Interviewer: The target is a DUF1798 family protein from Bacillaceae: MEKYSDVMKQSSALLETVDEGLQHMQTLLKHGKYEATISLFEDIVQAFSTIEKSVLNLPEELLTDDIQSLTGKVRNALDSVVDAYEANRYGSVRELLQFTLLPVYRKWAKELNRTFTLYVVS

The starting minibinder is: SPEERKAYFAGLPPQEQLKVIKEVLREFTKSEKEFLGLSDEEYEAMLDEEAKELLEELKSKQEAQ

Modelled complex:
């Protein structure tokens, strides 16, 4: 438990940071500040990768089918946003963020936090 | 130790078990209240419901062993 406590706390803090970043990105896109979102999105992708790797270092019982499925869905959503940026389709970026990425990310974050809670109490 | 923590938790009455789960869940969901736009009452209701679900999952896990 103590061995994994730091990883869970760090992952949870990054989950919060990513959500704040996604909300900031949404605000920037809403106000037409598309170019400002590019470096922010790159940071979000890097944070997602860090969380994903940290979760893989936790006990295998924490890597449930639901988490693996949701991780894949978040990755696919991130890839779709990359494709939209590469096509210079900022309206598509805004739409993907609102209707695809943010909803699946929040489901993934919630499932991770539920799983962390179960592990901590048991 | 994990065994000591498990025994301590298992020895609590169900009402106290829910309280422990809820407190831990609150630690991991601090920002969720804000970005979901939940009132204090809505957030507490969410925590109560999720804590109950998690307790049932723990019971099912114990019975499957």
């Amino acid at each position: 438990m103590e061995k994994y406590s730091d990883v869970m706390k760090q992952s949870s803090a990054l989950l919060e940071t990513v959500d704040e970043g996604l909300q900031h990105m949404q605000t920037l896109l809403k106000h037409g500040k598309y170019e400002a979102t590019i470096s922010l999105f790159e940071d979000i992708v890097q944070a997602f990768s860090t969380i994903e790797k940290s979760v893989l270092n936790l006990p295998e019982e924490l890597l449930t089918d639901d988490i693996q499925s949701l991780t894949g869905k978040v990755r696919n959503a991130l890839d779709s946003v990359v494709d939209a940026y590469e096509a210079n389709r900022y309206g598509s970026v805004r739409e993907l963020l609102q209707f695809t990425l943010l909803p699946v990310y929040r489901k993934w974050a919630k499932e991770l936090n539920r799983t962390f809670t179960l592990y901590v109490v048991s | 130790s994990p065994e000591e923590r498990k025994a301590y938790f298992a020895g609590l009455p169900p009402q106290e078990q829910l309280k422990v789960i809820k407190e831990v869940l609150r630690e991991f969901t601090k920002s969720e209240k804000e970005f979901l736009g939940l009132s204090d009452e809505e957030y507490e209701a969410m925590l109560d419901e999720e804590a109950k679900e998690l307790l049932e999952e723990l019971k099912s896990k114990q019975e499957a062993q």

Designer: Every structure here is modeled, so each effect on binding is a prediction, not a measurement.

Interviewer: Binder F28 lies against target M8, S12, N113, F116, T117 and V120, with a backbone hydrogen bond to N113. What does F28S do?

Designer: Computed binding goes down, and the binder cannot be placed reliably. Serine is probably too small and polar to replace a ring that covers so much surface.

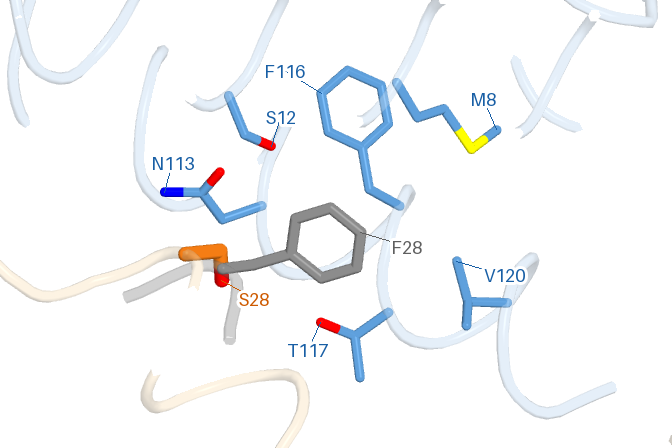
F28S, with the old side chain gray, the new one orange, and target M8, S12, N113, F116, T117 and V120 blue. Throughout, dashed lines are the polar contacts of just the one model drawn; the text goes by what most predictions agree on, which may be fewer bonds.

Interviewer: What about I21V, where the isoleucine touches target V121?

Designer: The ranking hardly moves, so I21 stays. Valine still reaches V121, suggesting that the extra carbon is dispensable.

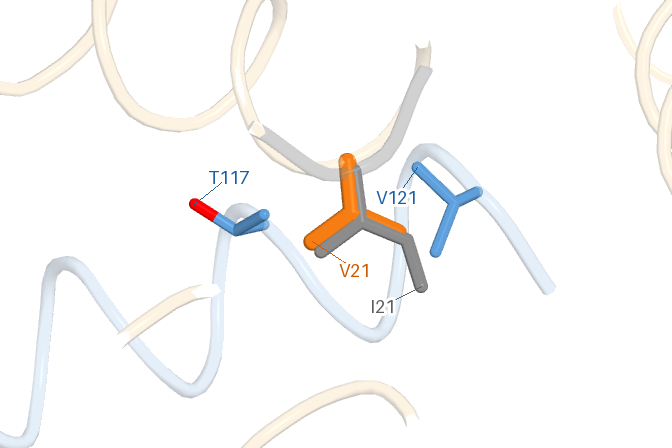
I21V beside target T117 and V121.

Interviewer: Binder R5 only grazes target M1 and V120. How does R5E fare?

Designer: It is predicted to be tolerated, without a gain. Glutamate makes no lasting target contact, which may explain why reversing the charge matters little. Elsewhere, binder F35 picks up target Q23.

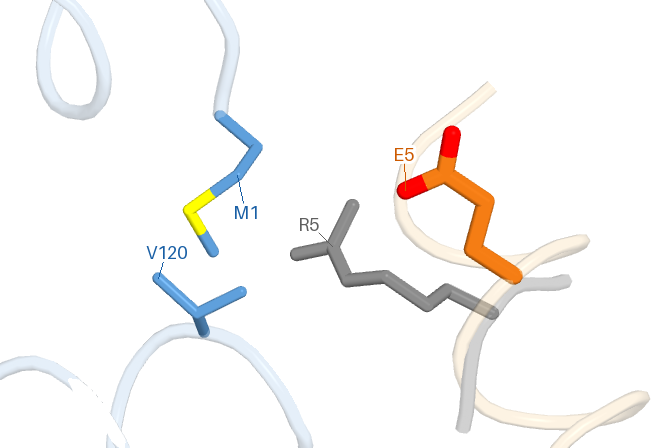
R5E with target M1 and V120.

Interviewer: And R5W, putting a large ring at that same position?

Designer: It ranks about level, and R5 remains. Tryptophan finds no consistent partner either, so this position appears peripheral.

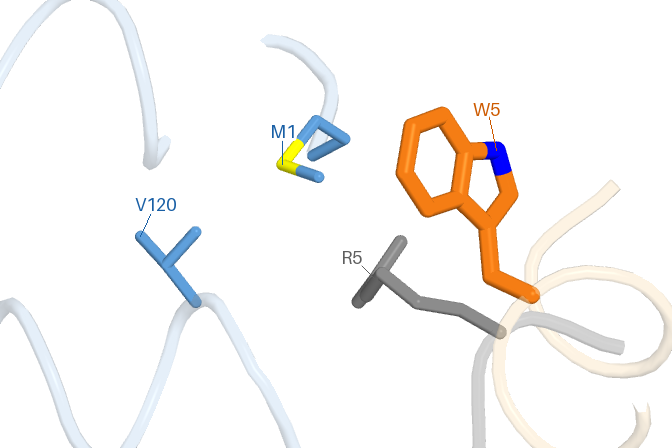
R5W with target M1 and V120.

Interviewer: Binder F35 rests on target D19 and R106. What happens with F35L?

Designer: Computed binding is essentially unchanged, so the mutation is not kept. Leucine meets target E16, D19 and E20, with a backbone hydrogen bond to Q23, apparently an even trade.

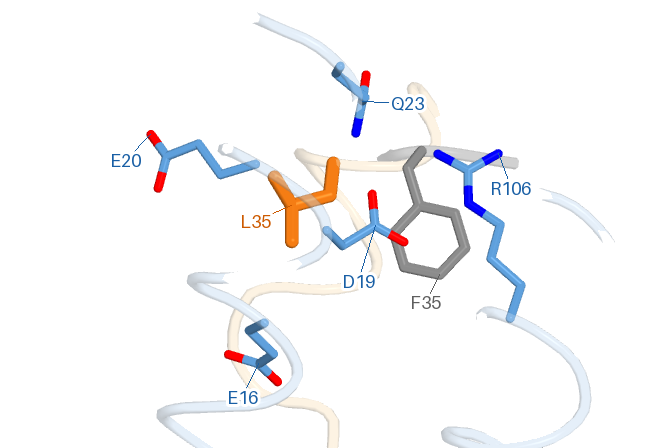
F35L among target E16, D19, E20, Q23 and R106.

Interviewer: Binder E32 brushes target K110. What does E32R change?

Designer: Very little by the score, and E32 stays. Arginine also just skims K110, perhaps too loosely for its charge to count.

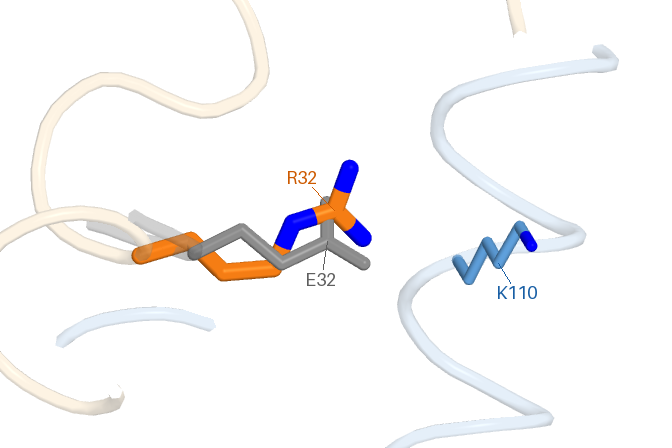
E32R near target K110.

Interviewer: How about F35D, replacing the ring on target D19 and R106 with an acid?

Designer: It is predicted to be tolerated but offers no advantage. Aspartate sits near the similarly negative D19, so the contacts don't explain the lack of a penalty.

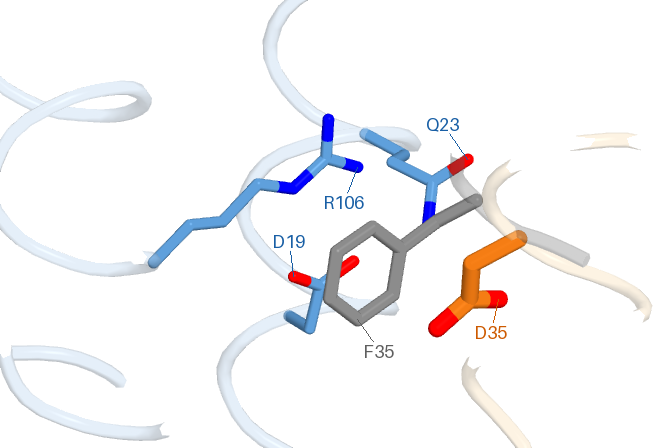
F35D with target D19, Q23 and R106.

Interviewer: And F28E, at the ring that spans the target patch around M8 and F116?

Designer: That variant ranks far worse, with no dependable binding arrangement. Burying a charge on this largely nonpolar patch is probably costly. Together with serine, it suggests a need for hydrophobic bulk.

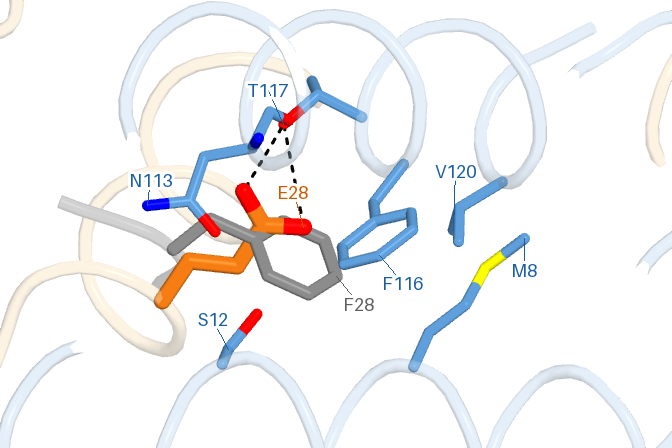
F28E with target M8, S12, N113, F116, T117 and V120.

Interviewer: Binder V24 contacts target T117, V120 and V121. What comes of V24T?

Designer: No real change in affinity is expected. Threonine keeps those contacts, likely because its branched shape resembles valine's. The working design is still the starting sequence.

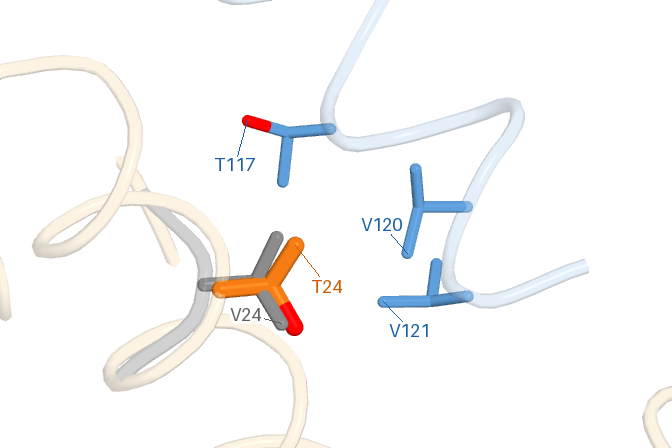
V24T against target T117, V120 and V121.

Interviewer: Binder E57, on the third helix, forms a salt bridge with target R114. What does E57R do?

Designer: Computed binding goes up sharply, and this becomes the working design. Arginine forms a salt bridge with target E111 and leans on L118. Those gains seem to outweigh having the positive R114 nearby.

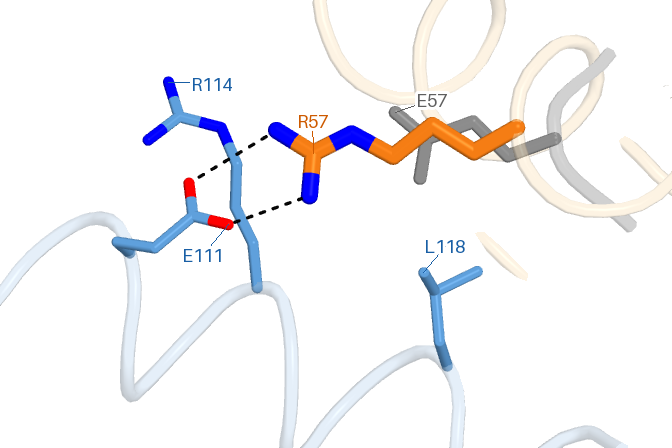
E57R with target E111, R114 and L118.

Interviewer: In that working design, binder F35 touches target D19. How does F35W compare?

Designer: It ranks better and is carried forward alongside E57R. Tryptophan lies against target R106 and K110, whose long, positively charged side chains plausibly suit its broad, electron-rich ring.

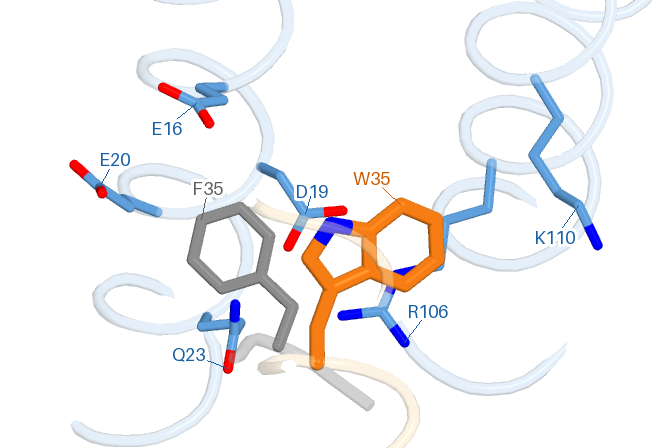
F35W among target E16, D19, E20, Q23, R106 and K110.

Interviewer: Binder E50 now has a salt bridge to target R114. What about E50D?

Designer: It is predicted to be severely damaging, so E50 stays. The binder docks differently, with aspartate only grazing target R75. Since the charge is unchanged, the likely problem is that the shorter side chain cannot hold the original bridge.

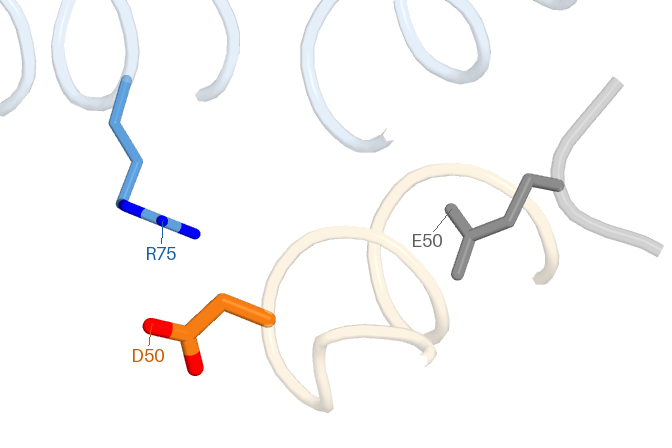
E50D near target R75, with the old binder laid onto the new pose.

Interviewer: Binder K61 makes faint contact with target E61. How does K61I do?

Designer: It is expected to enhance affinity and joins the working design. Isoleucine settles against target E61, so closer packing on that side chain's carbons may be worth more than a loosely placed opposite charge.

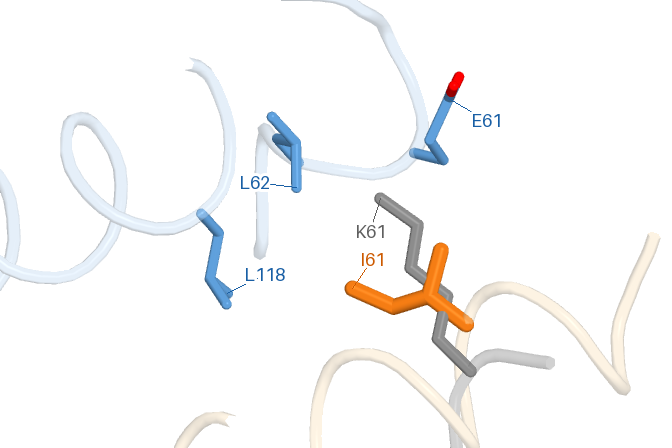
K61I with target E61, L62 and L118.

Interviewer: Binder L54 nestles among target R114, T117 and L118. What follows from L54D?

Designer: The variant is far inferior by the score and is dropped. The binder takes another pose, with aspartate against target V82 and near the like charge of D79. The original site probably needs a nonpolar side chain.

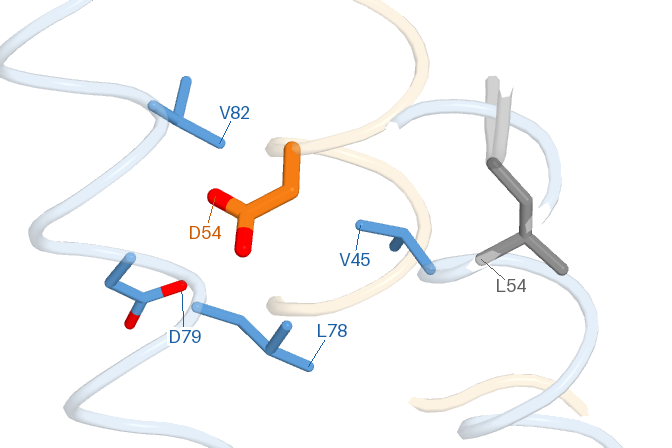
L54D with target V45, L78, D79 and V82, the old binder superimposed on the new pose.

Interviewer: Binder P2 sits against target M1. What is the effect of P2E?

Designer: It ranks about the same, and proline stays. Glutamate only brushes target M1 and Y119, suggesting that this end of the binder contributes little.

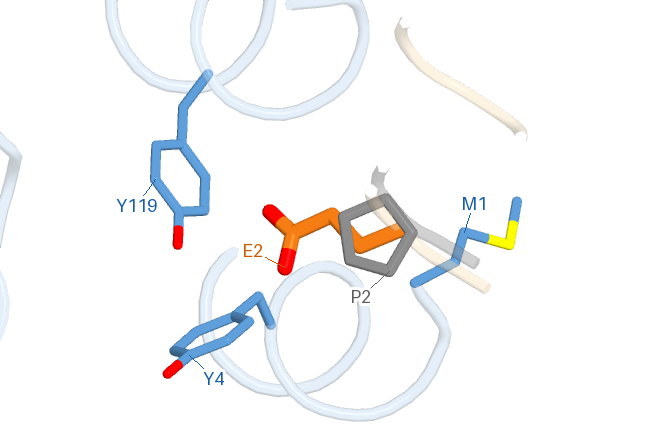
P2E near target M1, Y4 and Y119.

Interviewer: And L54A, shortening the leucine that meets target R114, T117 and L118?

Designer: Computed binding goes down steeply, so L54 is retained. Alanine has no stable target contact, and the binder shifts. Binder F9 loses target V121, binder R57 loses its bridge to target E111, and binder L58 loses target S122. Alanine adds no charge, so leucine's bulk itself seems to hold the interface in register.

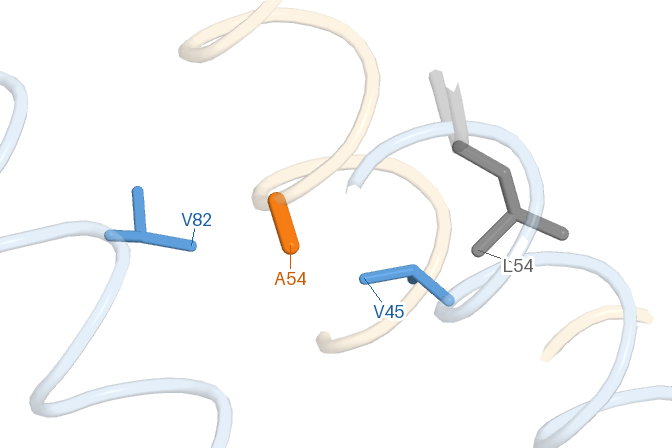
L54A with target V45 and V82, the old binder overlaid on the new pose.

Interviewer: Which design ranks best overall?

Designer: The one carrying E57R, F35W and K61I, which ranks far better than the start and has a confidently predicted interface: SPEERKAYFAGLPPQEQLKVIKEVLREFTKSEKEWLGLSDEEYEAMLDEEAKELLERLKSIQEAQ

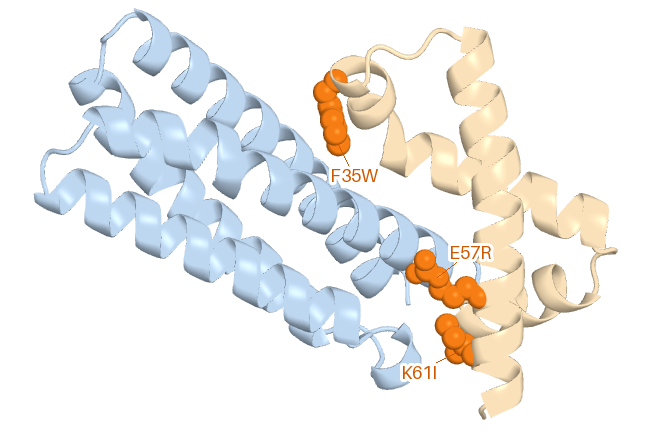
The final complex, with the target pale blue, the binder pale orange and the mutated side chains as orange spheres.

Interviewer: What does this target want from a binder?

Designer: The predictions favor bulky hydrophobic anchors on the binder's second and third helices: F28 on the patch around target M8 and F116, and L54 against target R114, T117 and L118. Around them, they favor long charged side chains, with binder E50 reaching target R114 and binder R57 reaching target E111. Tryptophan at binder position 35 suits target R106 and K110, and isoleucine at 61 suits target E61.

The mutations tried at binder positions 2, 5, 21, 24 and 32 make little computed difference, although E32 bridges target K110 and R114 in the final model and may matter more there. What the predictions disfavor is a small or acidic residue at 28 or 54, or a shorter acid at 50.